# Changing a minibinder against 3-hydroxylacyl-ACP dehydratase

The target was 3-hydroxylacyl-ACP dehydratase from Treponema.

Target sequence: MTDDALPQQMDRSMIEKLLPHKGKMFLQDRITSYDPEANIICTEFDVKEDCIFYDVAAGGIPGWASFEIMAQGISALASIKRILRHDMTPPKSGVVLSVTDFSAAQSVFKKGEVLYMTVSEDCCVGNVYKYFCRLYLDRDKTDLKIQTNISVMEVDDIRGVLENNV

Starting binder sequence: MVTFRLEIYQLPYRNEDGNIVYLNLVKEKDDDEPTAYAWEYNPDTEEASFKKLDEEELEEYLKELLKQ

Folding the sequences together gives this model.
């Protein structure tokens, strides 16, 4: 697909082409907007029983696991930027190097809730990117539940990052 | 608003079966020690698992990671 045809809003099947994660590790339902020049992306995730993090006793997912969901938004934005530059390499993974200043107003997100997330680049040094991440429970983004900084290192293949031989 | 502070570390590596493992150490608000979790993902079959680790399981994952 050419960059001229890349939509501003994407459903689950479109986002699957942007990320290396598949199946239960795929944690994105919608992209609602992105701005590659401003380095910001807005995503949504529906809390459902088939989520890998789902805790039946709690009736939802633990709030700490939201960092992984937001990190996939970082990866999606990076893939969008590569497509727009005509870089035809496969989607890259991000290694989460740190999650800092993680604050949450809710410890569990229940089945049926929709997570509305905004991820924006704060700064970068080399191939390490620091993103400011926010999660809300409403589309208008007035009910803030999570704030954090996520630092990510882009890699071609996560399998070889720690092995030195691959 | 009421907030909880977390410290989270994720260490990815490839195991002997060729799966990608994400080892997570999470220290939640008011906990004295971190909790360990592992995700295993096979990108070829798209199978994945998630599990909270006890002490022995964590040692096994750490041994795999440190063989690198």

All structures and binding effects described here were predicted by computation, and none is an experimental finding.

## 1. Arg14Met

Once Arg14Met was made, the predicted interaction with the target was greatly strengthened. Arg14, on the binder's first strand, had lain against target Arg159. Methionine kept that contact and also reached target Glu163, while binder Gly18 gained a backbone hydrogen bond to Arg159 and binder Asp44 a salt bridge with it. Removing a positive charge beside Arg159 probably made it easier to accommodate. This design became the baseline.

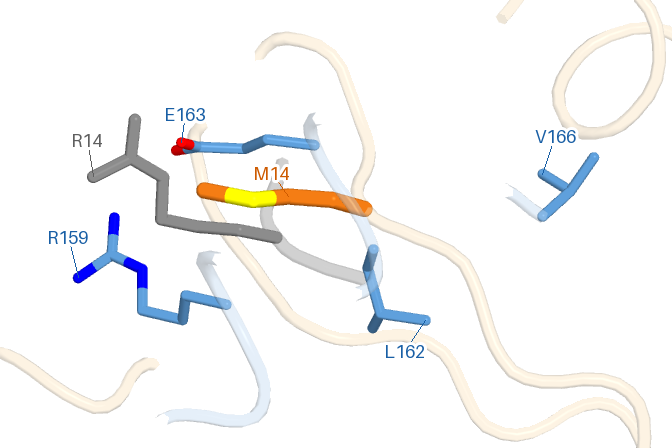
Arg14Met near target Arg159, Leu162, Glu163 and Val166, with the old side chain gray, the new one orange and target residues blue. Dashes in these pictures mark polar contacts in a single prediction; the text goes by what most predictions agree on, which may be fewer bonds.

## 2. Gln10Gly

As a result of Gln10Gly, much of the predicted affinity was lost. Gln10, on the first strand, had packed against target Phe67 and hydrogen-bonded to Glu68. With glycine, the binder could not be placed reliably. Glycine offers neither contact and may also have loosened the strand.

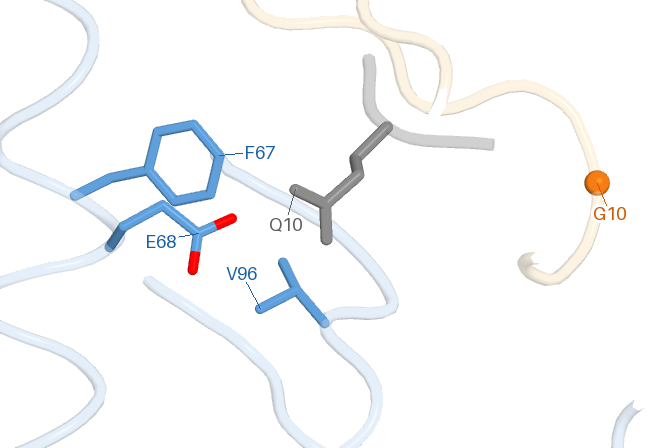
Gln10Gly laid onto the earlier pose, with target Phe67, Glu68 and Val96.

## 3. Glu46Leu

The binder bearing Glu46Leu was predicted to perform like the baseline. Both side chains at this fourth-strand position rested against target Lys22, so the negative charge seemed dispensable. The change was not kept.

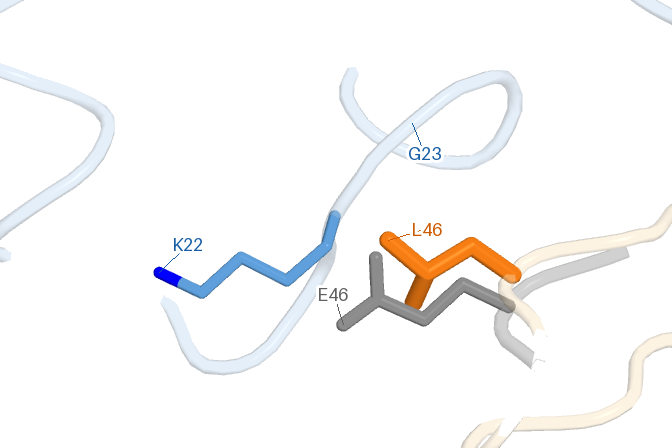
Glu46Leu beside target Lys22 and Gly23.

## 4. Arg5Leu

Once Arg5Leu was introduced, the modelled interaction persisted essentially unaltered. Leucine preserved the first strand's contact with target Ser103 but gave up arginine's salt bridge to Asp101, which apparently contributed little. Arg5 stayed.

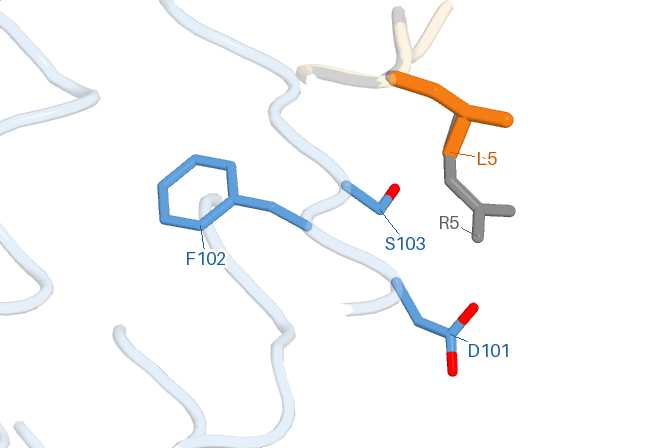
Arg5Leu with target Asp101, Phe102 and Ser103.

## 5. Ile8Trp

With Ile8Trp, the binder was expected to bind far less readily. Ile8, on the first strand, had nestled among target Trp64, Phe67, Val99 and Phe102, whereas tryptophan found no lasting contact. Its large ring system was probably too bulky for this hydrophobic pocket.

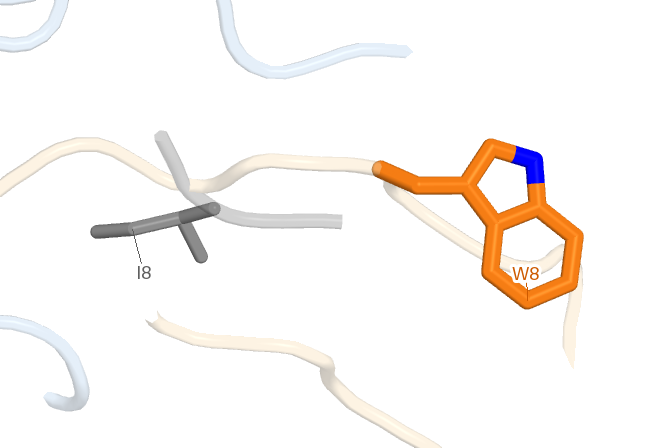
Ile8Trp, with the old binder laid onto the new pose.

## 6. Arg5Lys and Ile8Val

The binder bearing Arg5Lys and Ile8Val was predicted to stick to the target less well than the baseline. Lys5 still met target Ser103 but lacked the Asp101 salt bridge. Val8 kept target Phe67 and Val99 and added a backbone hydrogen bond to Val99, yet no longer reached Trp64 or Phe102. Since position 5 had tolerated leucine, an underfilled pocket was the likelier cause, although Ile8Val was not tested alone.

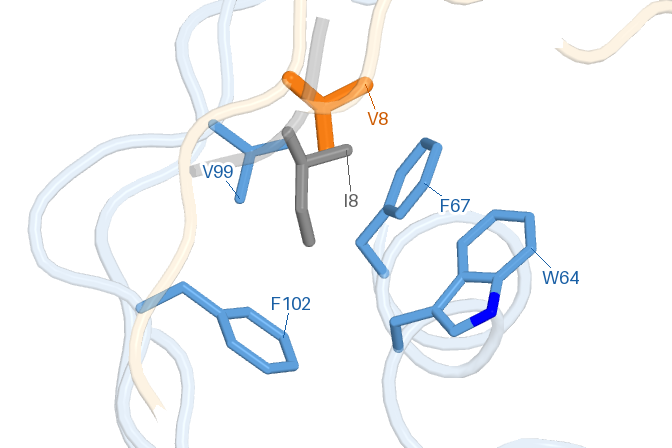
Ile8Val among target Trp64, Phe67, Val99 and Phe102.

## 7. Gln68Arg

Once Gln68Arg was made, the computed interaction remained about that of the baseline. The binder's last residue had leaned on target Val166, and arginine only grazed Leu162, Asn165 and Val166. This chain end seemed to matter little, and Gln68 stayed.

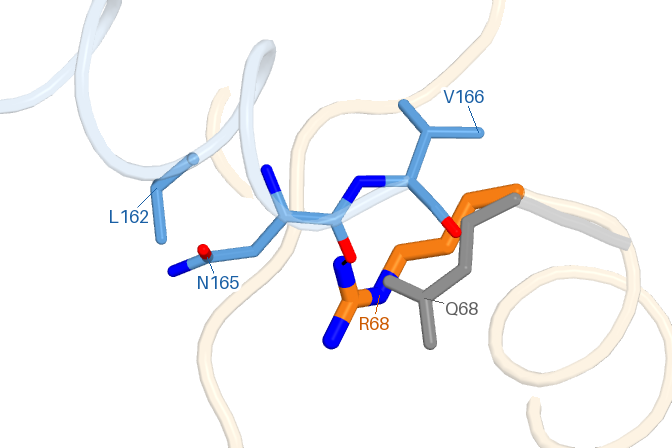
Gln68Arg near target Leu162, Asn165 and Val166.

## 8. Leu6Ile and Phe50Val

As a result of Leu6Ile and Phe50Val, predicted affinity was gained. On the first strand, Ile6 preserved leucine's packing against target Trp64 and Phe102 and its backbone hydrogen bond to Phe102. On the fourth, Val50 kept target Ile52 and Phe53 but let go of Trp64. Binder Trp39 now packed against target Trp64 and Phe67, and binder Tyr41 hydrogen-bonded to the backbone of target Lys22.

The smaller valine may have made room for Trp39, and both new residues are beta-branched, which suits strands. Neither could be credited separately. The pair joined Met14 in the new baseline.

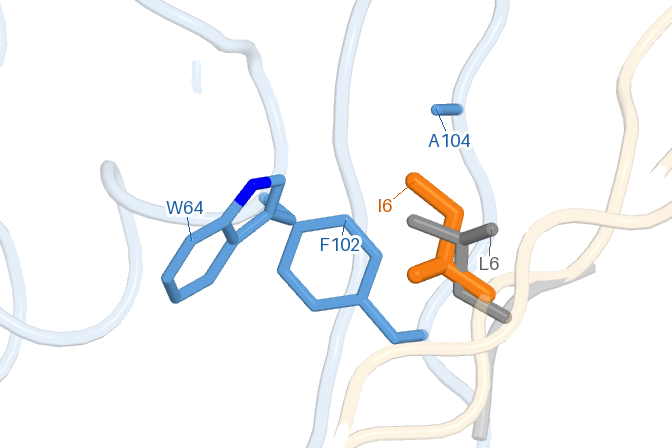
Leu6Ile with target Trp64, Phe102 and Ala104.

## 9. Phe4His and Tyr37Thr

The binder bearing Phe4His and Tyr37Thr performed like the baseline in the predictions. On the first strand, His4 kept the packing and backbone pairing with target Ala104 and added a hydrogen bond there, but lost Ala105, Gln106 and Ser107. On the third, Thr37 touched target Trp64 as tyrosine had. Neither original ring appeared essential, though the pair was not adopted.

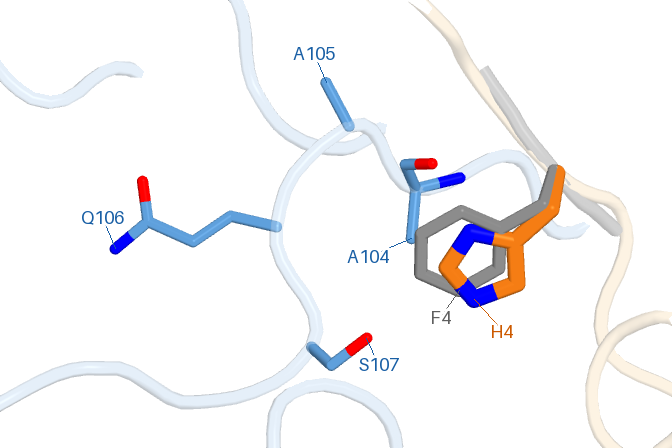
Phe4His beside target Ala104, Ala105, Gln106 and Ser107.

## 10. Ile6Lys and Tyr13Ile

Once Ile6Lys and Tyr13Ile were introduced, the predicted interaction weakened sharply. Lys6 retained the contacts with target Trp64 and Phe102, including the backbone hydrogen bond, but binder Phe4 lost its packing on target Ala104, Ala105 and Gln106. Position 13, further along the first strand, merely brushed target Leu162 before and after. Placing a charge against aromatic rings was a plausible cost, though the two changes were not separated.

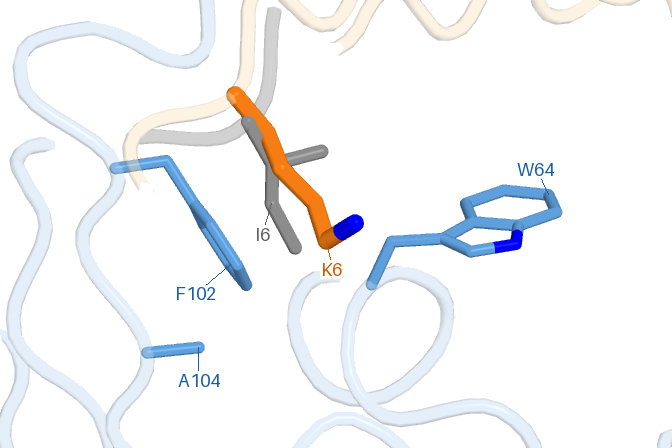
Ile6Lys with target Trp64, Phe102 and Ala104.

## 11. Asn42Ser and Val50Arg

With Asn42Ser and Val50Arg, the binder was expected to bind less readily. On the third strand, serine lost asparagine's faint contact with target Arg159. Arg50 kept the packing on target Ile52 and Phe53 and added hydrogen bonds to their backbone, but binder Trp39 came away from target Trp64 and Phe67. The new bonds may not have repaid that lost packing, and either change could have contributed.

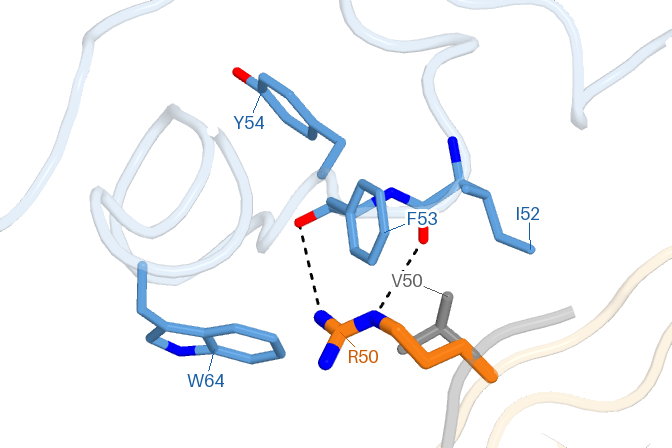
Val50Arg near target Ile52, Phe53, Tyr54 and Trp64.

## 12. Glu28Tyr and Asn42Gln

The binder bearing Glu28Tyr and Asn42Gln was predicted to stick less well than the baseline. Position 28, on the second strand, only skimmed target Trp64 and Ser107 with either side chain. Gln42 had no stable contact, and binder Gly18 lost its hydrogen bond to target Arg159. Both designs replacing Asn42 fared worse, so it may have supported the binder's shape near Arg159, but each carried a second change.

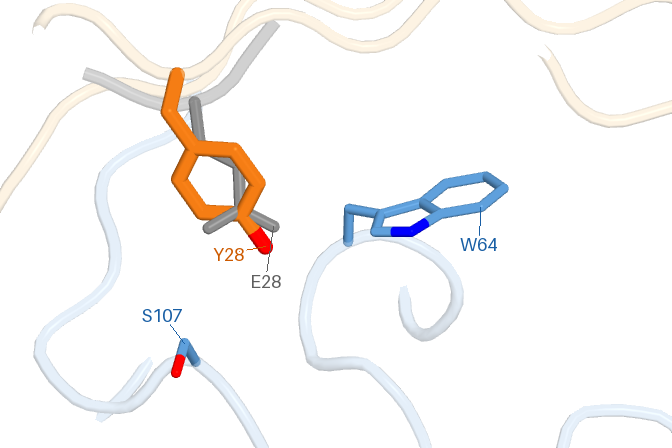
Glu28Tyr near target Trp64 and Ser107.

## 13. Gln10Glu

Once Gln10Glu was made, the modelled interaction was undermined. Glutamate still packed on target Phe67 but brought a negative charge close to Glu68. Binder Trp39 lost target Trp64 and Phe67, and binder Tyr41 lost its hydrogen bond to target Lys22. Because glutamine and glutamate are nearly the same shape, repulsion was the likely cause.

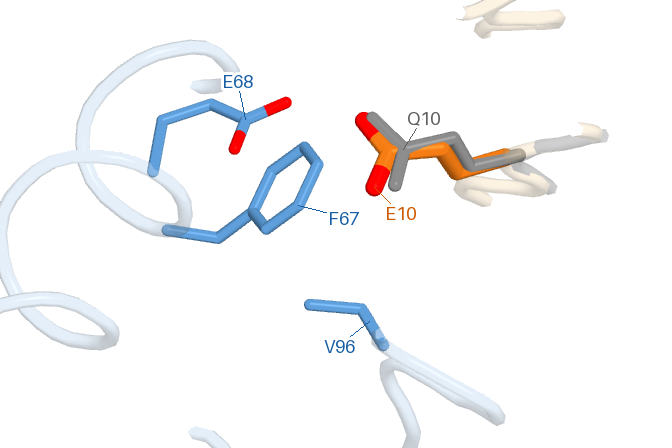
Gln10Glu with target Phe67, Glu68 and Val96.

## 14. Gln68Asn

With Gln68Asn, predicted affinity was neither gained nor lost to any clear degree. Both amides made only glancing contact with target Asn165 and Val166, again suggesting a tolerant chain end. The baseline kept Gln68.

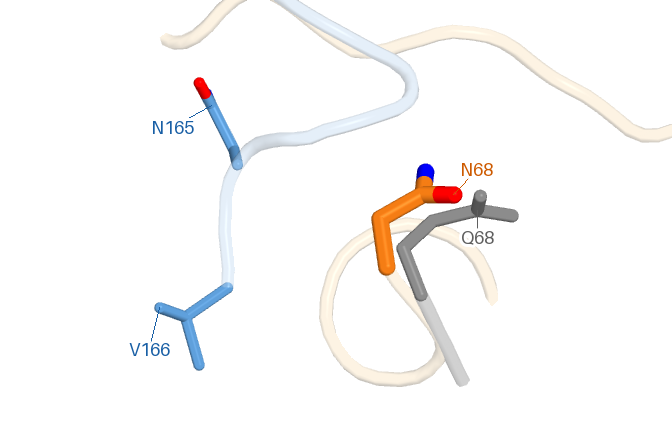
Gln68Asn near target Asn165 and Val166.

## 15. Asn24Asp

The binder bearing Asn24Asp was predicted to underperform the baseline by a wide margin. Aspartate, on the second strand, kept asparagine's contact with target Trp64 but placed a negative charge near Glu68. Binder Trp39 gained a hydrogen bond to Glu68 while losing target Trp64 and Phe67. As at position 10, turning an amide into an acid probably set up repulsion that disturbed the nearby packing.

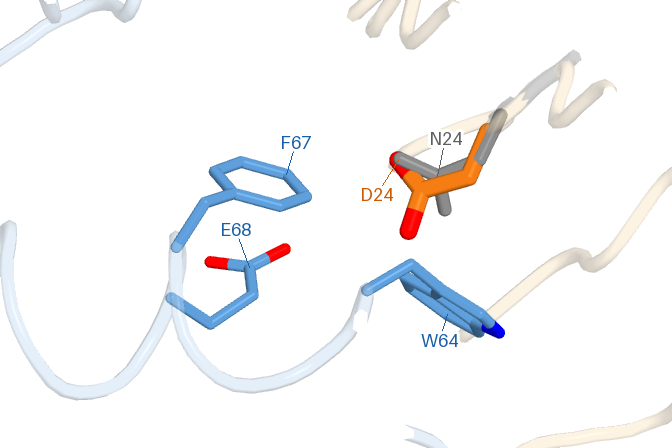
Asn24Asp with target Trp64, Phe67 and Glu68.

## 16. Gln10Glu and Met14Ile

Once Gln10Glu and Met14Ile were introduced, the computed interaction weakened. Glu10 again sat close to target Glu68, while Ile14 kept methionine's contacts with target Arg159 and Glu163 and added Leu162. Gln10Glu alone had been unfavorable, so isoleucine failed to rescue it but was not shown to be harmful itself.

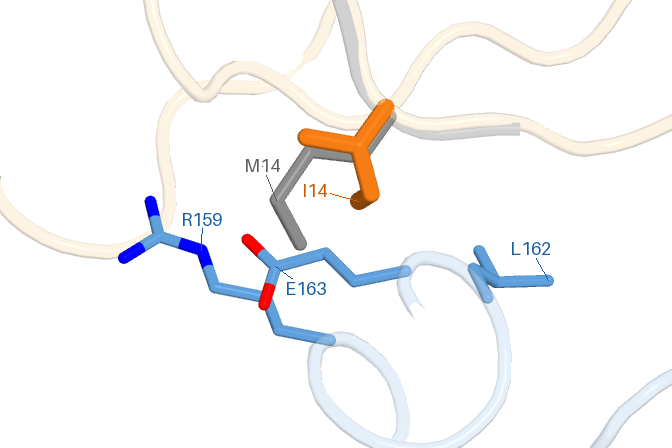
Met14Ile beside target Arg159, Leu162 and Glu163.

## 17. Gln10Arg

With Gln10Arg, the binder was expected to bind far less readily. Arginine kept the packing on target Phe67 and formed a salt bridge with Glu68, so the contacts did not explain the result. Perhaps a long, charged side chain was costly to bury here, even with an opposite charge nearby.

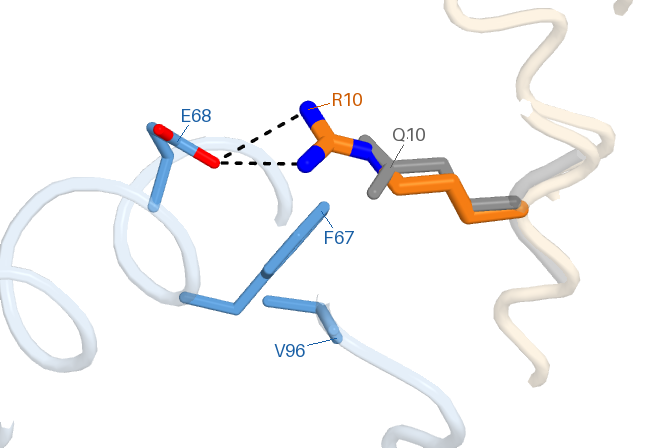
Gln10Arg with target Phe67, Glu68 and Val96.

## 18. Gln10Tyr and Trp39Leu

The binder bearing Gln10Tyr and Trp39Leu was predicted to hold the target less well than the baseline. Tyr10 kept target Phe67 and added Val96. On the third strand, Leu39 traded tryptophan's contacts with target Phe53, Trp64, Phe67 and Glu68 for Met25 and Ile52. Leucine was probably too small to span the aromatic patch, although Tyr10 may have shared the blame.

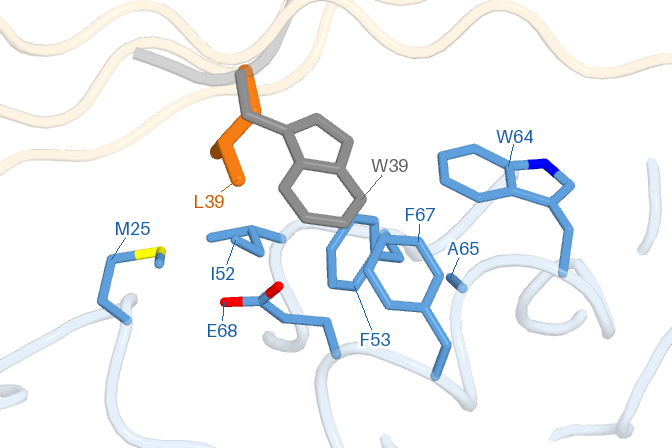
Trp39Leu with target Met25, Ile52, Phe53, Trp64, Phe67 and Glu68.

## What the predictions favor

The best design overall was design 8, carrying Arg14Met, Leu6Ile and Phe50Val. It was predicted to bind far better than the starting binder, with a confidently modelled interface.

Final binder sequence: MVTFRIEIYQLPYMNEDGNIVYLNLVKEKDDDEPTAYAWEYNPDTEEASVKKLDEEELEEYLKELLKQ

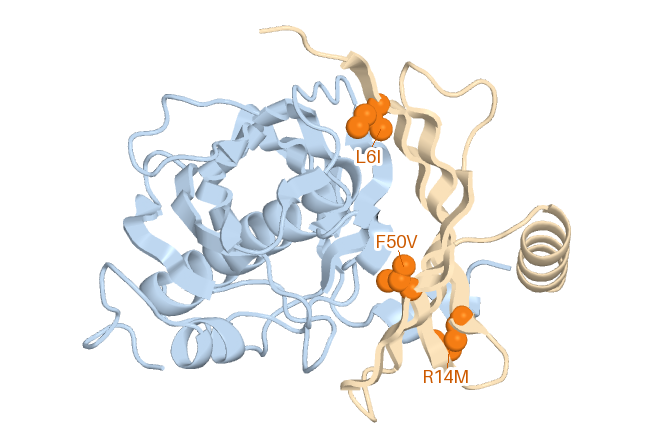
The final complex, with the target pale blue, the binder pale orange and the side chains that differ from the start as orange spheres.

The predictions favored hydrophobic side chains of well-matched size around target Trp64, Phe67 and Phe102: isoleucine at binder positions 6 and 8, tryptophan at 39, and a compact valine at 50 against target Ile52 and Phe53. Backbone hydrogen bonds from binder positions 4 and 6 paired the first strand with target Ala104 and Phe102. Near target Glu68, the neutral amides of binder Gln10 and Asn24 did best. Beside target Arg159, an uncharged methionine at binder position 14 was favored, with support from binder Gly18 and Asp44. Binder positions 4, 5, 37, 46 and 68 tolerated replacement in at least one design.

The predictions argued against tryptophan at binder position 8, acids at 10 or 24, glycine or arginine at 10, and arginine at 14. Less certainly, because the changes came in pairs, they also discouraged positive charges at 6 or 50, smaller side chains at 8 or 39, and replacing Asn42. An added salt bridge or hydrogen bond was no guarantee of better predicted binding, especially when the hydrophobic packing gave way.